Biochemist: The target is a CinA C-terminal domain-containing protein from Pseudomonadota: MPAKRPLNQVELLLQCCRELGIKLRTAESCTAGAVAARLASVSGASDVLDRGWITYSNQAKTDELDVPEALLLAHGAVSETVVRAMAEGAAKQQKNTCCIAISGIAGPNGGTDDKPVGTVWMAVCFSDVKVLRSKKFLFQGSRDAIQIQAVDMAVNFLLEIIQT

The starting nanobody, numbered sequentially, is: QVQLVESGGGLVQAGGSLRLSCAASGSITNILVSGWYRQAPGKERELVAAITIDGSGTYADSVKGRFTISRDNAKNTVYLQMNSLKPEDTAVYYCNFVLIEIYGLRRRLHQYWGKGTPVTVSS

Predicted complex (target, then binder):
């Protein structure tokens, strides 16, 4: 066969998931469903993308993903502890399922000295919480720019975890 | 298993103080956070205060400055000192522990709840 054009990162992610029998879930706060939308924009995404939650409020994180309210009060929504709880809540013990959770400050308001605008935590959890990884990012620019960078990085973070 | 027992509730006049205690027993490992919630008749349960394992306390706006959460790690006990009590503080108070439980290669967040201790603040 002649060489095909290189796959973009979303196409590669979906192909890797298909080959490994992995379903994807998203739990999104500041990106408001844009990660799920990015995944769904590729033909055949329905083989891989199972579901997502938009948990924009703290109450939604508790109600939908079982994030304990005490964690939200003690650490805030934009924290390693909370984003890990979001990812575990989204996994819900489902086999062969990889979940990414995202919580951050897109701005222009809402930043603090220790969590400036652009601070975004992500966590990836495999089924039954056997694998859990989290990272903090600091993105630059306008609200739109921060959200776009977060979506791009979410895809890259998933791909990094799944290829290991 | 973990069991939580609250104590220290009762009847008090407005402006008074009470100290609630929550003693945890059983196999207590990997505590992430402990908290106090309250539920007034006909209302939803609400979080009042939370404390991390290293002792950092955080409060709901309605009680900030009046209530203090603390812990004794040696006794696995969490306390709620309630000062300047108001009739609006009348509720059943529940303590909560959030733990990571490990089952072989699996880990899960698990919440444990006490049975509650009633507090009545009369005007």

How does it sit?

Structural biologist: All structures and outcomes here are model predictions, plausible but unmeasured. The binder's CDR1, CDR2 and framework residues Tyr37 and Leu47 cover the target's helix around Ala70 and Leu73. CDR3 reaches target Pro68, Ala85 and Gln93, while its Arg106 and Arg107 form salt bridges with Asp128 and Glu88, respectively.

Biochemist: In CDR2, Asp54 has no steady partner; in CDR3, Leu109 touches target Ala85. Is D54E+L109I an upgrade?

Structural biologist: Yes, a predicted upgrade, and it becomes the working design. Ile109 adds target Pro68 while Glu54 stays unengaged. Isoleucine's branching may fit better, but neither edit is isolated.

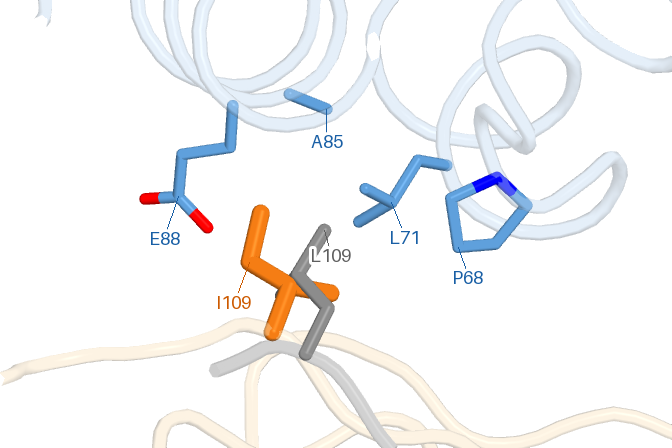
L109I near target Pro68, Leu71, Ala85 and Glu88, with the old side chain gray, the new orange and the target blue. Here and below, any dashes link polar atoms that lie close in one sampled model; the text goes by what most predictions agree on, which may be fewer bonds.

Biochemist: CDR3's Arg106 now hydrogen-bonds to target Gln93 and lies against Lys130. Does R106D leave binding unchanged?

Structural biologist: No, predicted binding falls sharply. Asp106 meets target Val131 and Leu132's backbone, while binder Arg107 loses its Glu88 salt bridge. Rearranging the loop probably outweighs relieving the repulsion from Lys130.

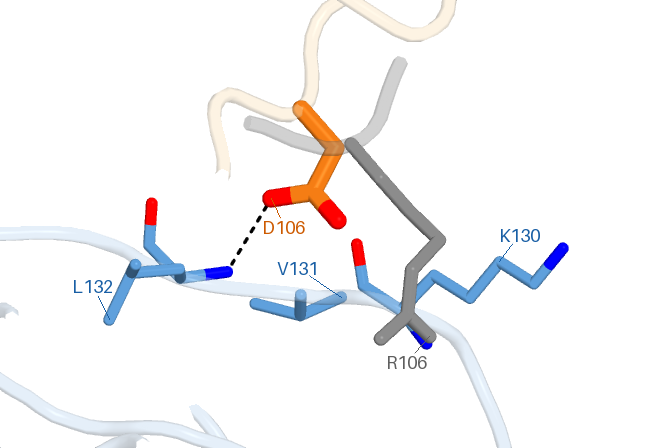
R106D near target Lys130, Val131 and Leu132, with the old binder overlaid on the new pose.

Biochemist: Nearby Arg108 rests on target Gln93. With R108V, would binding drop?

Structural biologist: Yes, it's predicted to drop steeply. Valine only grazes Glu88 and Gln93, and Arg107's salt bridge again disappears. Arginine's reach may steady the loop.

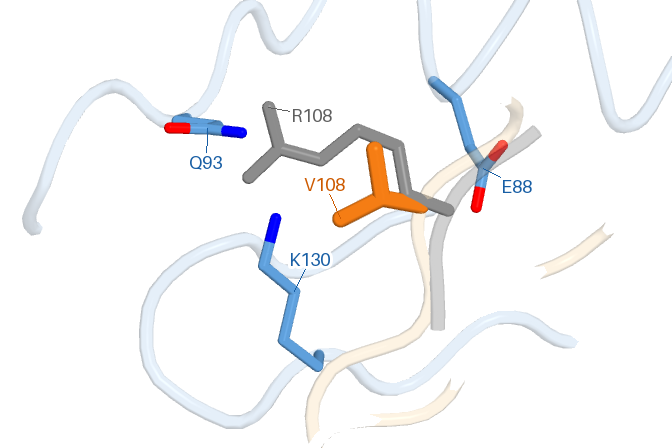
R108V near target Glu88, Gln93 and Lys130.

Biochemist: CDR3's Gln111 leans on target Pro68. Does Q111V hold on more tightly?

Structural biologist: Seemingly not; its predicted grip loosens greatly, with no reliable placement. Valine may be too short to replace glutamine.

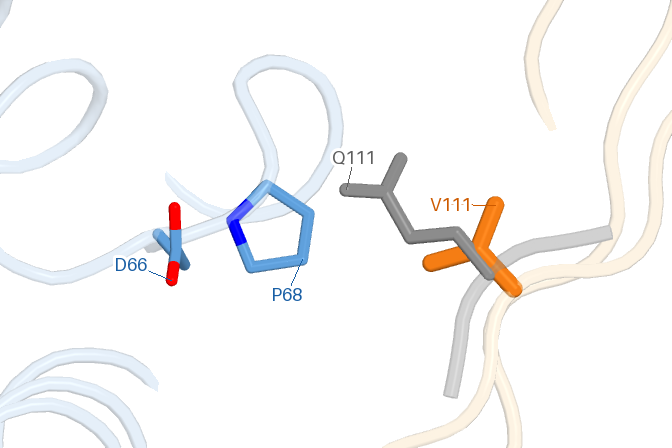
Q111V near target Asp66 and Pro68.

Biochemist: CDR2's Ala50 touches target Ala70 and Leu73, and CDR3's Leu105 touches Lys130. Is A50K+L105K an improvement?

Structural biologist: No, it's a large predicted downgrade, without a dependable pose. Lys50 could crowd the helix, or Lys105 could repel Lys130.

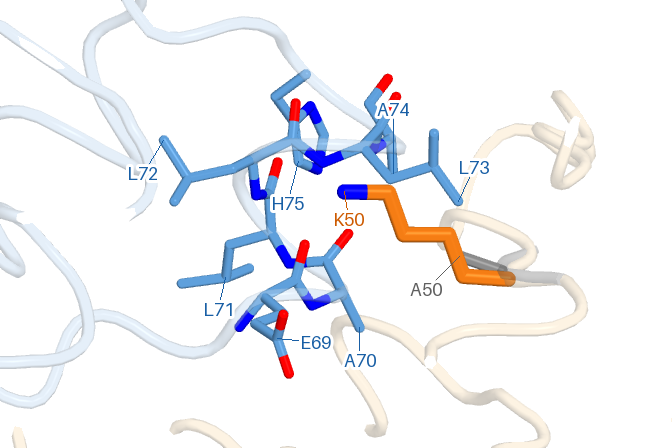
A50K against target Glu69 through His75, overlaid on the earlier pose.

Biochemist: CDR2's Thr58 contacts target Leu73. Does T58N leave binding as it is?

Structural biologist: No, predicted binding goes up, making this the working design. Asn58 reaches Ala74 too, and binder Leu47 gains target Ala70. The amide probably suits this end of the helix, where backbone carbonyls can accept hydrogen bonds.

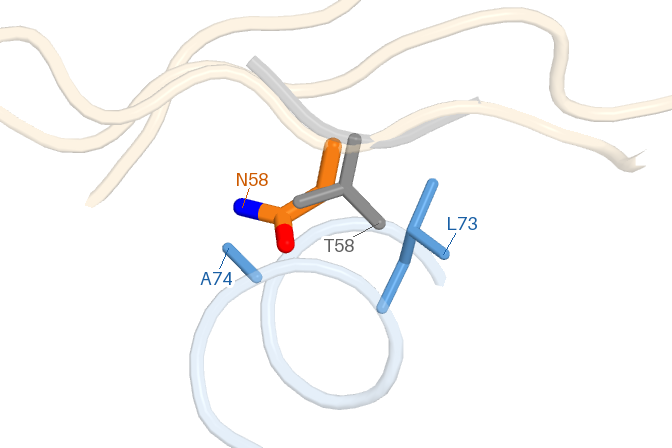
T58N near target Leu73 and Ala74.

Biochemist: CDR2's Thr52 sits against target His75, and Asn58 against Leu73 and Ala74. Suppose T52G+N58Y: does binding drop?

Structural biologist: Yes, a large drop is predicted. Tyr58 keeps both partners and hydrogen-bonds to Ala74's backbone, but Gly52 abandons His75 and binder Ile109 leaves Pro68. Either edit could be responsible.

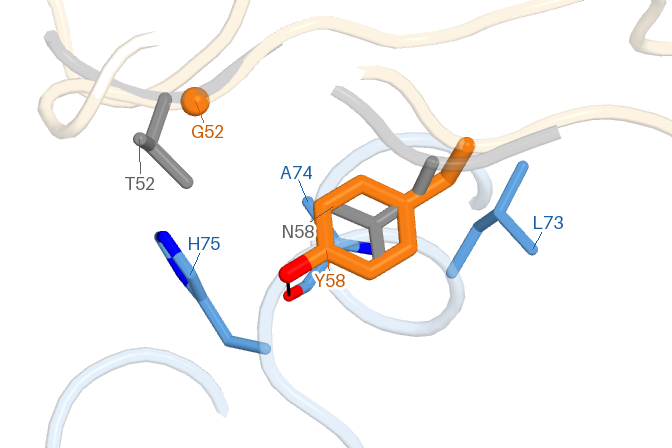
T52G+N58Y near target Leu73, Ala74 and His75.

Biochemist: Thr52 meets target His75, and CDR3's Val98 meets Pro68 and Leu71. Does T52W+V98I grip harder?

Structural biologist: Apparently not; the modelled grip is far looser and the pose uncertain. Both side chains grow, perhaps overfilling the space beside the helix.

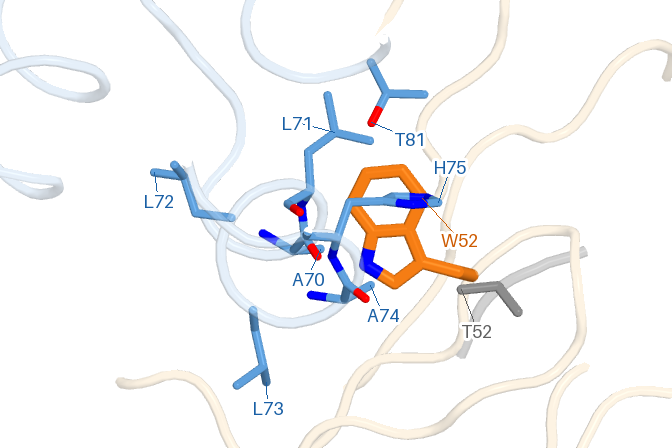
T52W near target Ala70 through His75 and Thr81, overlaid on the earlier pose.

Biochemist: Back to Asn58, on target Leu73 and Ala74. Is N58D an upgrade?

Structural biologist: No, it's predicted to be a major downgrade. Asp58 retains only Leu73. Although similar in size, aspartate is negative and lacks the amide's hydrogen-bond donor, which likely suits backbone carbonyls poorly.

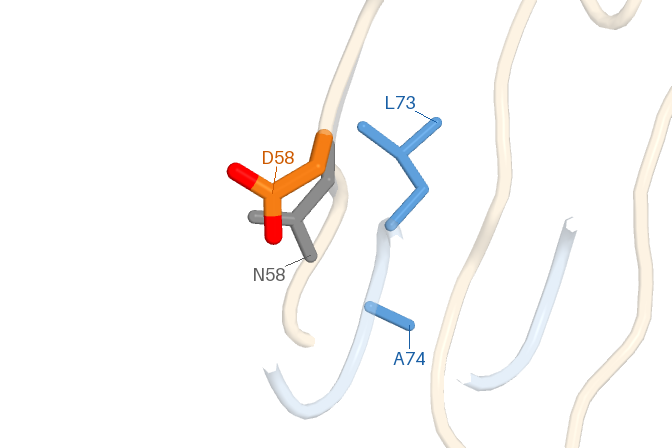
N58D near target Leu73 and Ala74.

Biochemist: Thr52 contacts target His75, while Arg108 now brushes Glu88. Is binding unchanged with T52D+R108H?

Structural biologist: No, computed binding goes far down. Asp52 hardly reaches His75, though His108 makes a backbone hydrogen bond with Glu88. Weaker helix packing or the lost arginine might explain it.

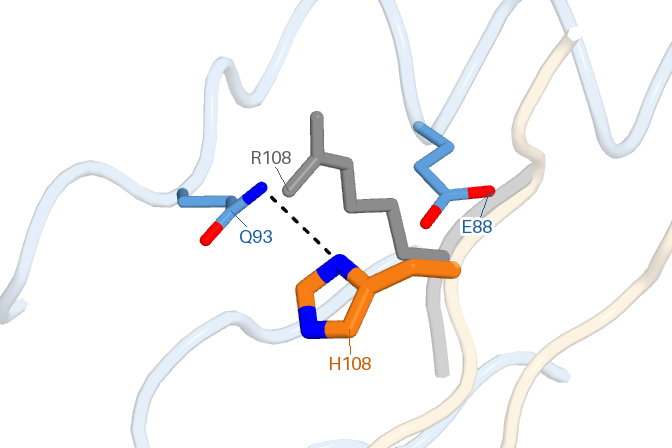
R108H near target Glu88 and Gln93.

Biochemist: Asn96, at CDR3's base, skims target Ala70. Assuming N96P, does binding fall?

Structural biologist: Yes, it's predicted to fall. Pro96 has no lasting contact, and binder Tyr37 trades its hydrogen bond to Ala70's backbone for one to Glu69. Proline may distort the strand supporting this surface.

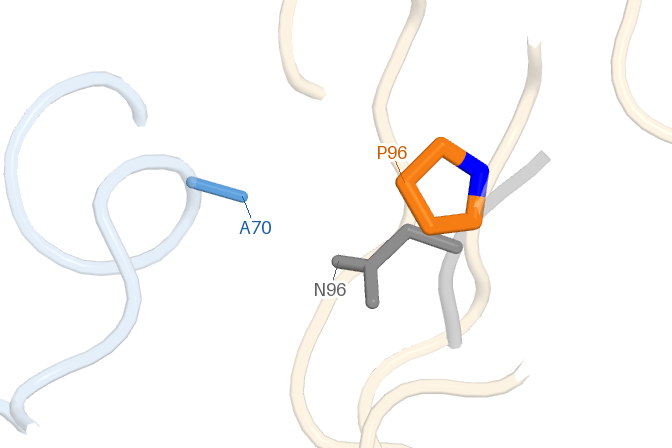
N96P near target Ala70.

Biochemist: Leu105 lightly touches target Val129 and Lys130. Does L105F hold more tightly?

Structural biologist: Seemingly not; its predicted grip stays similar, so we keep leucine. Phe105 settles against Lys130, but this peripheral contact apparently adds little.

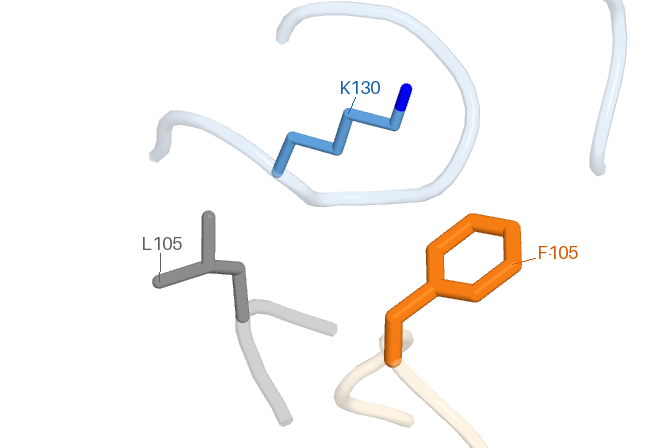
L105F near target Lys130, with the old binder overlaid on the new pose.

Biochemist: Ala50 faces target Ala70 and Leu73, and Thr52 faces His75. Does A50M+T52Y improve on the working design?

Structural biologist: No, it's a severe predicted downgrade, with no trustworthy pose. Added bulk at either position could push the helix away.

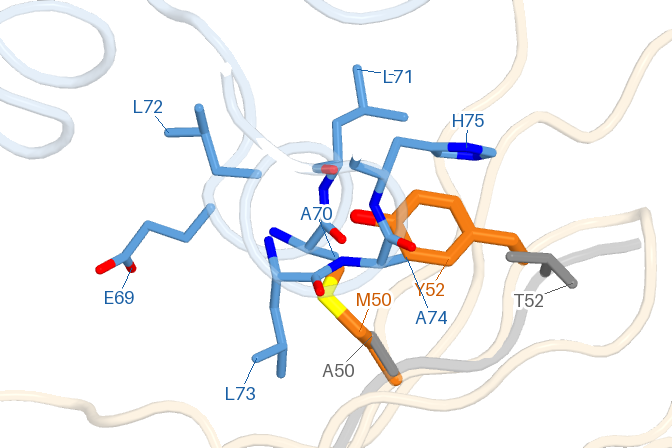
A50M+T52Y against target Glu69 through His75, overlaid on the earlier pose.

Biochemist: CDR1's Val33 contacts target Ala70 and Leu71, and Asn58 contacts Leu73 and Ala74. Does V33T+N58R leave binding level?

Structural biologist: No, predicted binding plunges and the placement becomes uncertain. A hydroxyl may suit that nonpolar patch poorly, or arginine may fit badly.

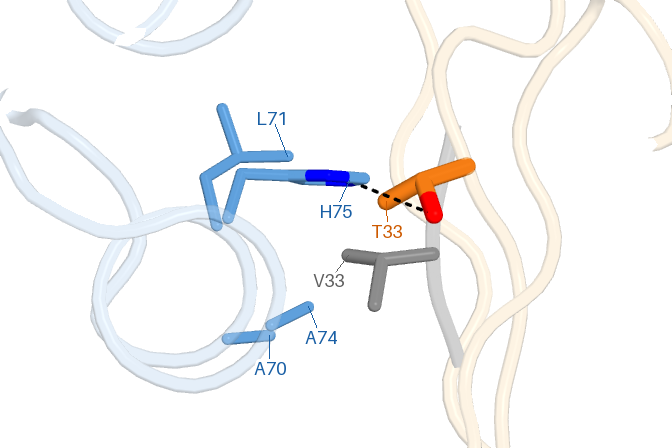
V33T near target Ala70, Leu71, Ala74 and His75.

Biochemist: Asn58 lies on target Leu73 and Ala74, and Val98 on Pro68 and Leu71. Would N58V+V98F lower binding?

Structural biologist: Yes, the predicted loss is large, and no convincing pose emerges. Losing the amide or wedging in a ring could each be the cause.

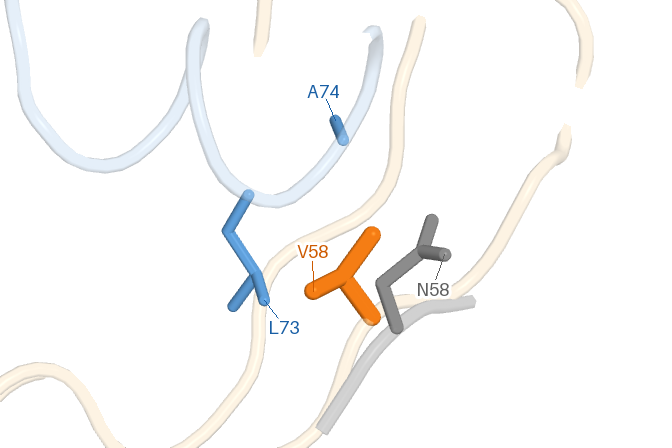
N58V near target Leu73 and Ala74, overlaid on the earlier pose.

Biochemist: Val33 rests on target Ala70 and Leu71, while Leu105 grazes Val129 and Lys130. Does V33A+L105G hold on more tightly?

Structural biologist: Seemingly yes, by prediction, and it becomes the working design. Both new residues touch the target only lightly. However, binder Leu32 gains a backbone hydrogen bond with His75, and Ala50 and Thr52 gain Ala74, although some contacts elsewhere lapse. Alanine may let the helix settle closer, but Gly105 could also contribute.

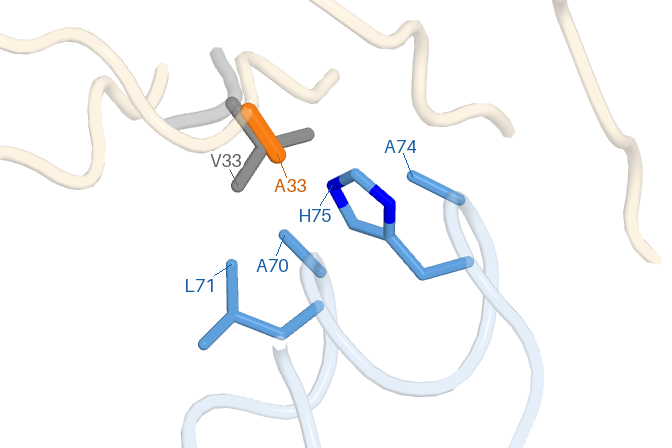
V33A near target Ala70, Leu71, Ala74 and His75.

Biochemist: CDR2's Gly57 has no steady target contact. Is G57A an upgrade?

Structural biologist: No, it's a predicted sideways move, so glycine stays. Binder Ala33 sits more firmly on target Ala70 and Leu71, but Ala57 itself remains unengaged, which probably explains the indifference.

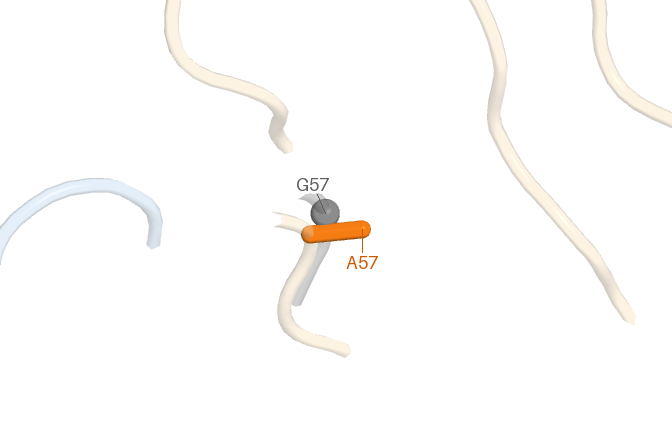
G57A, with no target residue close enough to draw.

Biochemist: Which design is best overall?

Structural biologist: V33A+D54E+T58N+L105G+L109I, predicted to bind far better than the start, with a confidently modelled interface: QVQLVESGGGLVQAGGSLRLSCAASGSITNILASGWYRQAPGKERELVAAITIEGSGNYADSVKGRFTISRDNAKNTVYLQMNSLKPEDTAVYYCNFVLIEIYGGRRRIHQYWGKGTPVTVSS

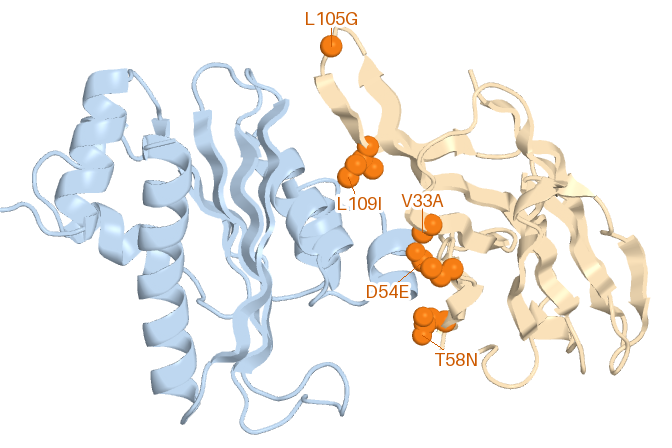
The final complex, with the target pale blue, the binder pale orange and changed side chains as orange spheres.

Biochemist: What does this target want from a binder?

Structural biologist: The predictions favor a close fit along the target's Pro68 to His75. On the binder, that means nonpolar Leu32, Leu47, Val98 and Ile109, small residues at 33, 50 and 52, and Tyr37 hydrogen-bonding to Ala70's backbone. Position 58 favors asparagine, which finally hydrogen-bonds to the backbone of Leu73 and Ala74.

In CDR3, they favor Gln111 against target Pro68, and arginines at 106 to 108 engaging Gln93, Asp128 and Glu88, including Arg107's salt bridge. Position 105 looks tolerant of size.

They disfavor aspartate at 58 or 106, valine at 108 or 111, and proline at 96. Extra bulk at 50, 52 or 98 also looks risky, though that evidence comes only from paired edits.